# Side-chain changes in a minibinder against ribosomal protein bS6

Target, small ribosomal subunit protein bS6 from the Microgenomates group: MINTFPFVMIITMRSYELTLILNAGLDKSSQEKVLTKIKKIIDDSGGKMGKVEEWGKRQLSYPIKKQKEGVYLLLTLELEGKEAKKIEEKLKLEESVLRHLLIRKE

Starting binder, 91 residues: GKKRKKGRYIFIIVSAGGREMTMRMPANASLDEIAIYLVAVAMLADLLPKEGKVTITAVEKEAEPIDEDEPDVIVNPDEEDLEYFKKKLSQ

The site spans the target's β-sheet and the helix and loop beside it. Binder helix 1 lies across target T19, I21, W55, Y72 and L101, while binder strand 4 pairs with the backbone of target L102. Binder helix 2 meets target Y62, and acidic binder residues face target R14, R99 and R104.

All structures here are computed, and every outcome is a prediction from the modelled interface, not a measurement. Each round changes binder residues in the reference, the best design so far.

## Round 1: A40W+D46W

Binder A40 rests on target L101, while binder D46 contacts target L60 and Y72 and hydrogen-bonds to S61. Once A40W+D46W is introduced, the predicted interaction weakens sharply. No reliable complex emerges, perhaps because two bulky rings cannot fit where helix 1 lies close to the target. The starting design remains the reference.

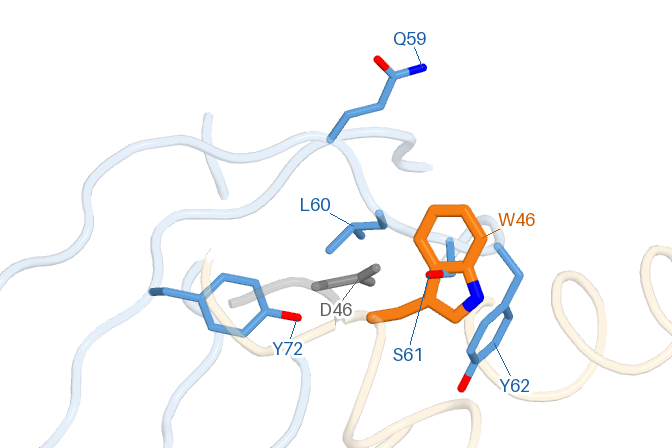
D46W overlaid on the reference pose near target L60, S61 and Y72, with the old side chain gray, the new one orange and target residues blue. The close-ups each come from a single predicted structure, whose polar contacts are dashed; the discussion ignores those that don't recur across predictions.

## Round 2: A42I+D46N+E70Y

Binder A42 touches target Y62, D46 bonds to target S61, and E70 forms salt bridges with target R14 and R104. Against the reference, this trio likely loses heavily on binding and is dropped. The binder cannot be placed with confidence. Removing two carboxylates beside a basic target is a plausible cause, as is the added bulk.

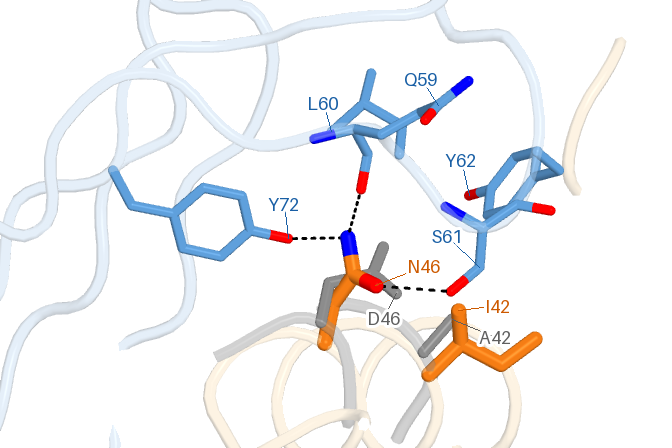
D46N and A42I beside target S61, Y62 and Y72.

## Round 3: M21L+V75I+P77A

Binder M21 lies against target E17, V75 grazes target H100 and L101, and P77 grazes target R99. Predicted binding by the variant resembles that of the reference, which stays. Binder I75 gains contact with target R99 and L101, but L21 hardly reaches target E17 and binder D78 loses its salt bridge to target R99. The gains and losses may cancel.

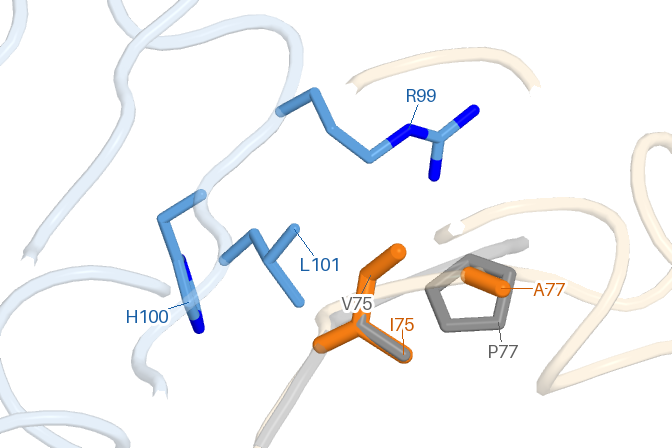
V75I and P77A beside target R99, H100 and L101.

## Round 4: P71A+I74A+D81Y

Binder P71 leans on target K85, and I74 nestles among target A84, K85, E88 and L102. Binder D81 touches target Y62 and pairs with R99. With these changes, the modelled interaction weakens greatly, and they are discarded. No dependable pose remains, probably reflecting the combined removal of nonpolar bulk and a charge pair.

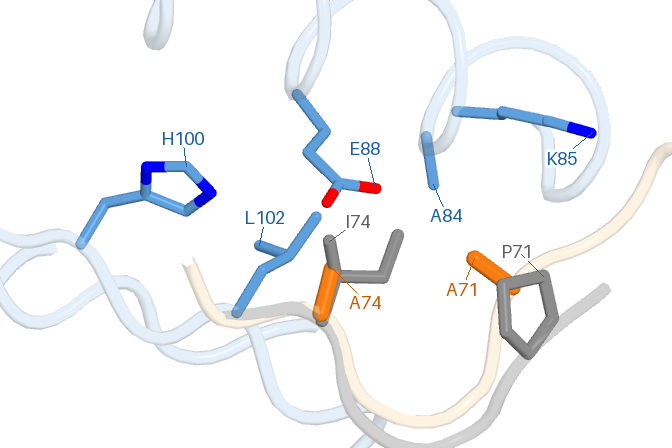
I74A and P71A near target A84, K85, E88 and L102.

## Round 5: M43Q+E70V+D72E

Binder M43 covers target T19, I21, R99, H100 and L101. Binder E70 and D72 both pair with target R104, and E70 also with R14. Against the reference, the set likely loses on binding and is not kept. Binder Q43 retains only target I21 and L101, V70 cannot form salt bridges, and E72 preserves the old bonds. Reduced sheet coverage and the missing charge may both matter.

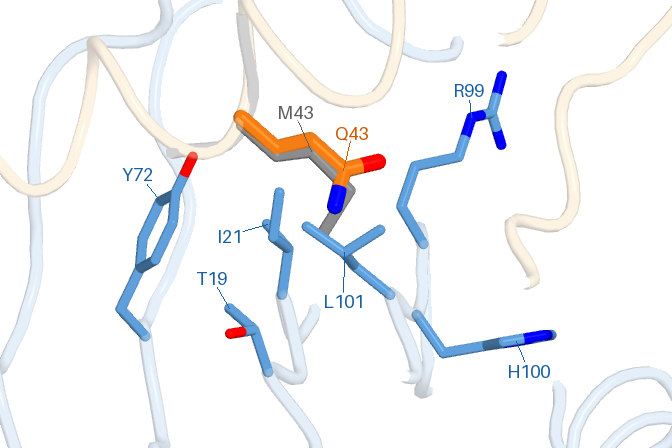
M43Q over target T19, I21 and L101.

## Round 6: D69G+V75K

Binder D69 only brushes target G81 and K82, as V75 does target H100 and L101. Computed binding trails far behind that of the reference, which stands. The variant has no trustworthy pose, and the faint original contacts do not explain why. A looser loop or a lysine near basic target residues could contribute.

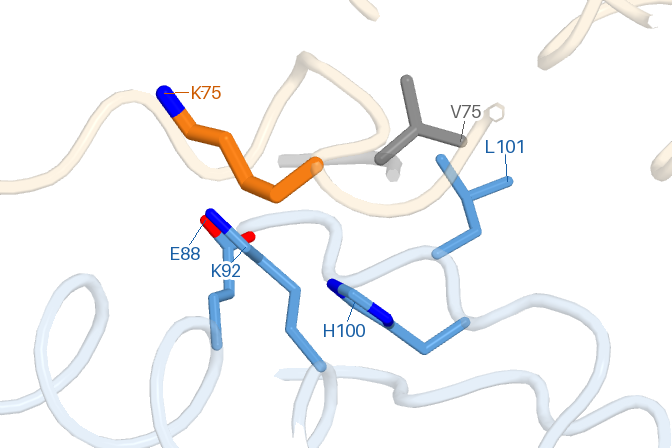
V75K near target K92, H100 and L101.

## Round 7: V39I+A42S+M43R

In binder helix 1, V39 grazes target Y62, A42 sits against it, and M43 covers the patch around target I21 and L101. Once these changes are introduced, the predicted interaction weakens, so none is retained. Binder R43 bonds to the target H100 backbone but brings its charge close to target R99, suggesting repulsion. Binder S42 keeps little contact with target Y62.

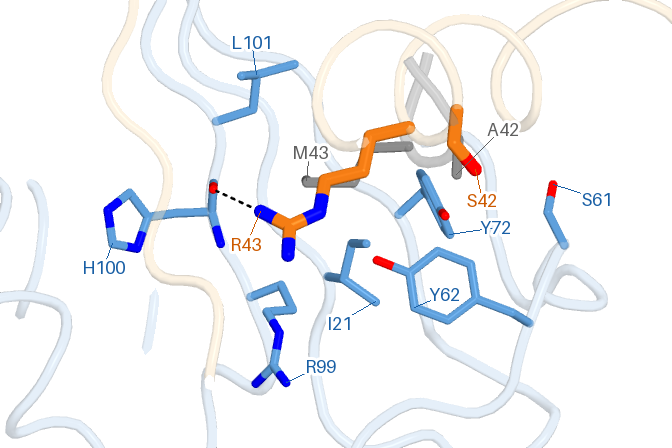
M43R and A42S near target I21, Y62, R99 and H100.

## Round 8: V39W+E70W

Binder V39 lies at the fringe of target Y62, and E70 bridges target R14 and R104. Against the reference, the pair likely loses by a wide margin and is set aside. No convincing complex is found. Lost salt bridges or crowding by either tryptophan could be responsible.

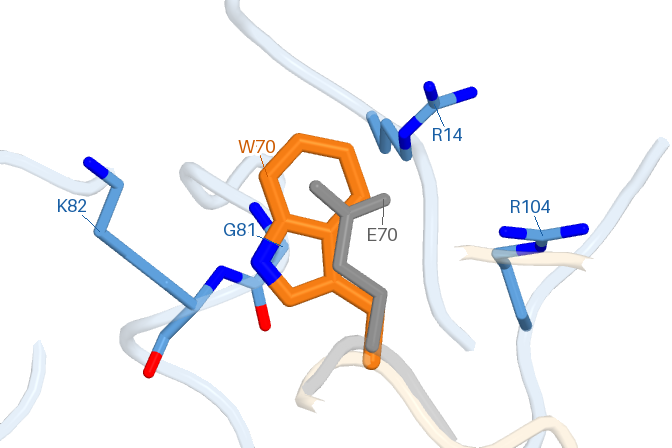
E70W beside target R14, G81 and R104.

## Round 9: A40I+I74V+N76E

Binder A40 touches target L101, and I74 fits between the target helix and L102. Binder N76 contacts target R99 and hydrogen-bonds to the H100 backbone. Expected binding falls far short of the unchanged reference, and the binder's placement is uncertain. Glutamate lacks asparagine's donor amide, and the other two changes may disturb close-fitting surfaces.

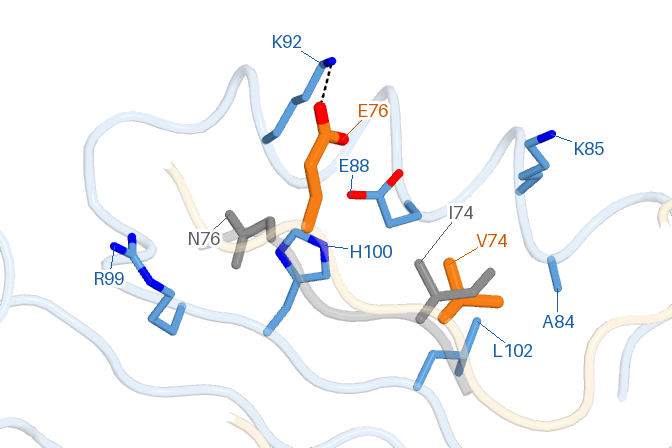
I74V and N76E near target E88, R99, H100 and L102.

## Round 10: M21Q+K50E

Binder M21 rests against target E17, while binder K50 has no lasting contact. With M21Q+K50E in place, the predicted interaction strengthens, and this variant becomes the reference. Binder Q21 hydrogen-bonds to target E17 and K105 and touches I103, while binder E50 stays unengaged. An amide, able to both donate and accept hydrogen bonds, plausibly suits this charged spot better than methionine or leucine, though its effect is not isolated.

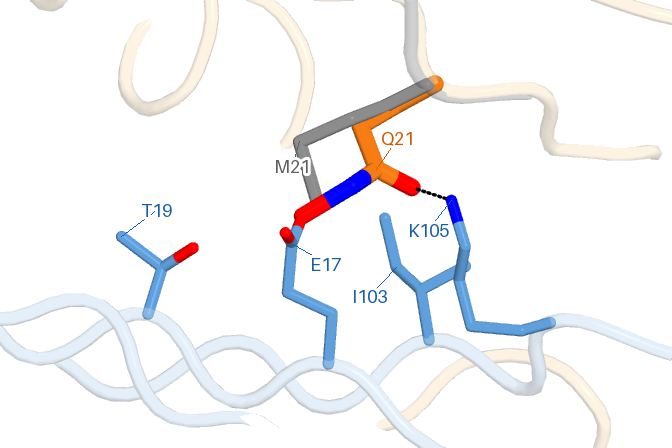
M21Q among target E17, I103 and K105.

## Round 11: V39R+Y84F

Binder V39 skims target Y62 and R99, and binder Y84 lies on target Y62. Against the reference, the pair likely loses badly on binding and is dropped. Binder F84 keeps the ring contact, whereas R39 presses against target R99. Repulsion between the arginines is the more apparent explanation.

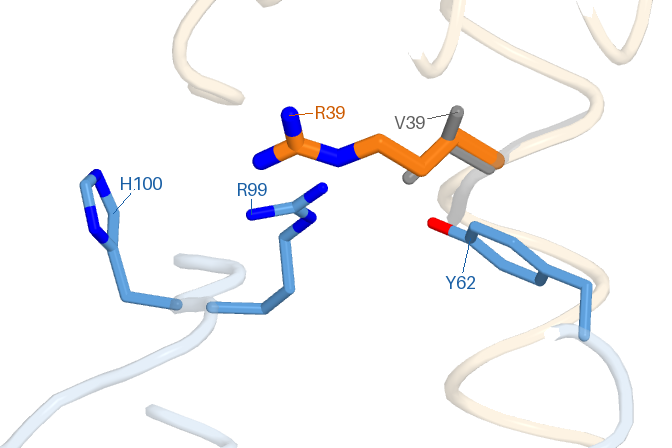
V39R beside target Y62 and R99.

## Round 12: E20H+P77K

Binder E20 and P77 make glancing contact with target K105 and R99, respectively. Modelled binding lags far behind that of the reference, which is kept. Binder H20 has no steady partner, K77 still only grazes target R99, and binder Q21 loses its bond to target K105. A more positive binder surface may be unwelcome near these basic residues.

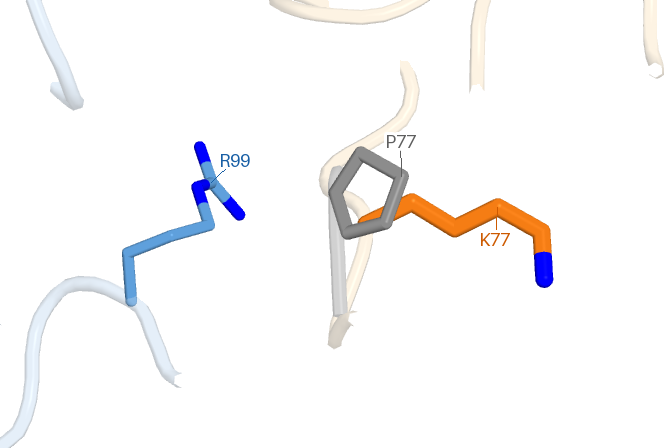
P77K beside target R99.

## Round 13: V39I+L47I+V73F

Binder L47 sits on target W55 and Y72. Binder V39 brushes target Y62 and R99, and V73 brushes target L101 through I103. After these changes, the computed interaction weakens, and the reference holds. Binder I47 trades target W55 for L74, F73 reaches target I103, and Q21 loses its bond to target K105. Branching nearer the backbone may keep isoleucine from reaching the tryptophan.

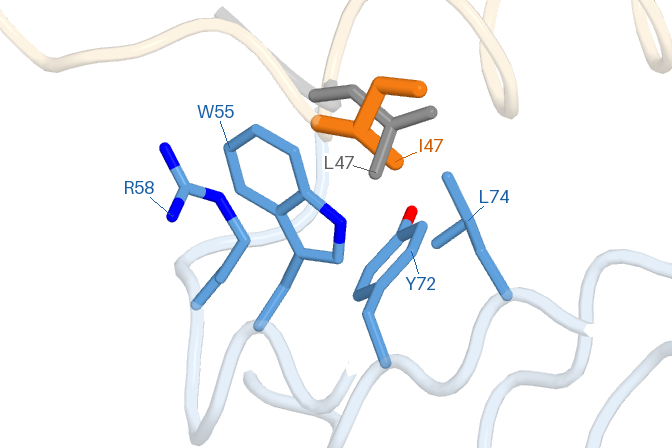
L47I among target W55, Y72 and L74.

## Round 14: N76I+P77F+F85I

Binder N76 hydrogen-bonds with target R99 and H100, P77 skirts target R99, and F85 lies against target Y62. Against the reference, this set likely suffers a large loss of binding and is discarded. No reliable pose is obtained. Losing the amide at 76 or the ring at 85 could each contribute.

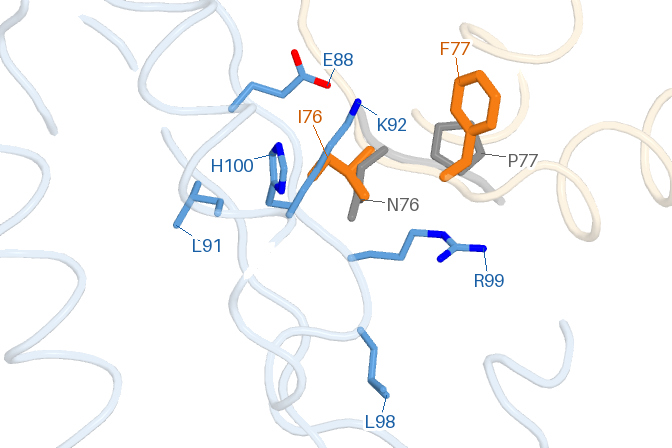
N76I and P77F near target K92, R99 and H100.

## Round 15: R4K+M43Y+P49K

Binder R4 has no stable contact, M43 covers the patch around target I21 and L101, and P49 just reaches target R58. Predicted binding far surpasses that of the reference, and all three changes carry forward.

Binder Y43 keeps target I21, R99 and L101, extends to I64 and hydrogen-bonds to Y62. Binder K49 bonds to the target Q59 backbone. Nearby, binder L48 and E51 settle on target W55, and E50 on target R58. The gain may come from the larger ring, from helix 1 seating differently without proline, or both.

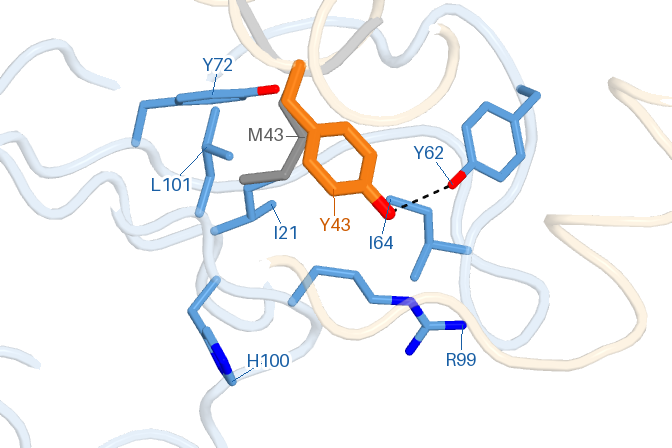
M43Y among target I21, Y62, I64, R99 and L101.

## Round 16: E51D+D69S+N76L

Binder E51 touches target W55, D69 grazes the target helix, and N76 bonds to the target H100 backbone. Once this trio is introduced, the predicted interaction weakens greatly, so it is not kept. Binder L76 contacts target K92 and H100 without that bond. Binder D51 still meets target W55, but L48 no longer does. Nonpolar contact at 76 seems a poor substitute for the amide.

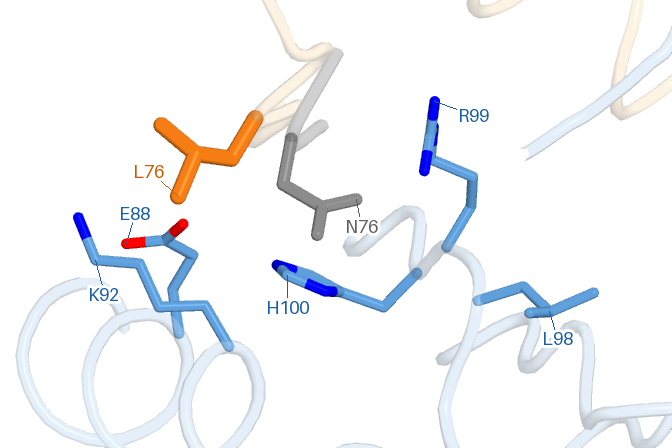
N76L near target K92, R99 and H100.

## Round 17: Y43F+L44K+D81E

Binder Y43 and D81 both hydrogen-bond to target Y62, and binder L44 covers target L101 and I103. Against the reference, the combination likely loses heavily and is dropped. Binder E81 keeps the old contacts, but F43 loses target Y62 and I64. Binder K44 gives up target I103 and pairs with target E17, which loses its bond to binder Q21. The new salt bridge may not repay the cost of burying a lysine.

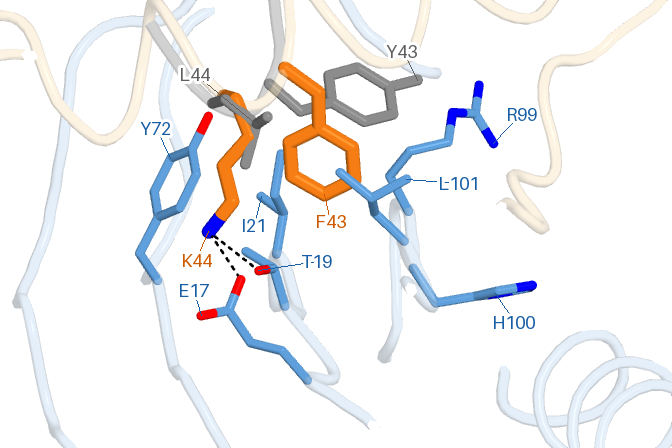
Y43F and L44K over target E17, T19, I21 and L101.

## Round 18: Y43H+E70D

Binder Y43 spans target I21, Y62, I64, R99 and L101, while binder E70 pairs with target R14. Expected binding falls far below that of the reference, which stays. The binder finds no dependable placement. Histidine may be too small and polar for this patch, and aspartate may be too short for the salt bridge.

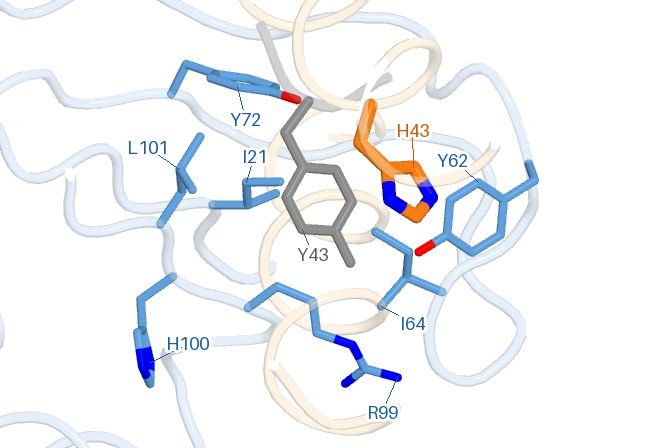
Y43H overlaid on the reference pose near target I21, Y62 and R99.

## Round 19: I36K+V75I+P77A

Binder I36 has no steady contact, V75 rests on target L101, and P77 grazes target R99. With these changes, the modelled interaction strengthens, and all three are adopted. Their own contacts stay much the same. Binder N76 gains a backbone bond to target H100 and D72 lies against target R104, while Y43 loses target Y62 and I64.

Better strand pairing may help, but the contacts do not settle the cause. V75I+P77A tied in round 3 alongside M21L on a different background, so no single change can take the credit.

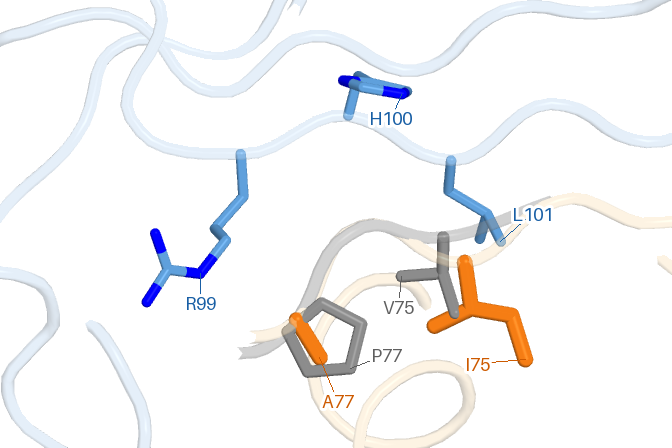
V75I and P77A next to target R99, H100 and L101.

## The resulting design

The best design overall comes from round 19 and carries R4K+M21Q+I36K+M43Y+P49K+K50E+V75I+P77A. It is predicted to bind far better than the starting design, with a confidently modelled interface.

Final binder: GKKKKKGRYIFIIVSAGGREQTMRMPANASLDEIAKYLVAVAYLADLLKEEGKVTITAVEKEAEPIDEDEPDVIINADEEDLEYFKKKLSQ

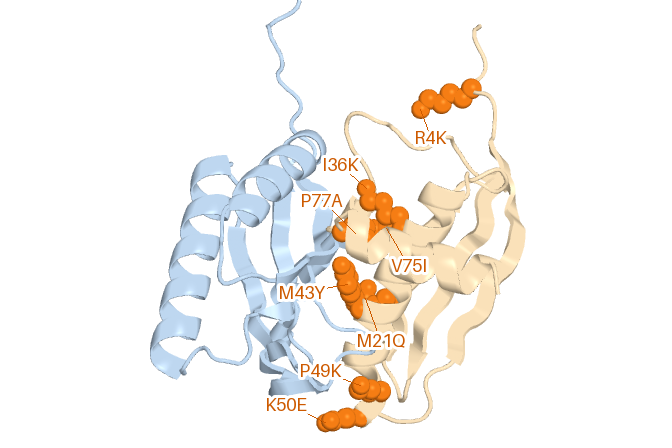
The whole final complex, with the target pale blue, the binder pale orange and side chains that differ from the start as orange spheres.

## What this target wants from a binder

Because every round combines changes, preferences at single positions are inferences. On binder helix 1, the predictions favor tyrosine at 43 over target I21 and R99, small A40 and nonpolar L44 on target L101, and L47 on target W55 and Y72. Polar residues secure the rim: binder D46 bonds to target S61, K49 to the target Q59 backbone, and E50 to target R58.

Along the target's sheet edge, the models favor backbone pairing through binder D72, I74 and N76, with a full-sized isoleucine at 74 and a donor amide at 76. They also favor an amide at binder 21 between target E17 and K105, aromatic rings at binder 84 and 85 against target Y62, and acids at binder 70, 78 and 81 facing target R14 and R99.

The predictions argue against positive charge near target R99, tryptophan at binder 39, 40, 46 or 70, and glutamine, arginine or histidine at binder 43. Every variant that replaces binder D46, E70, I74 or N76 is predicted to bind less well, so these are the residues to preserve first.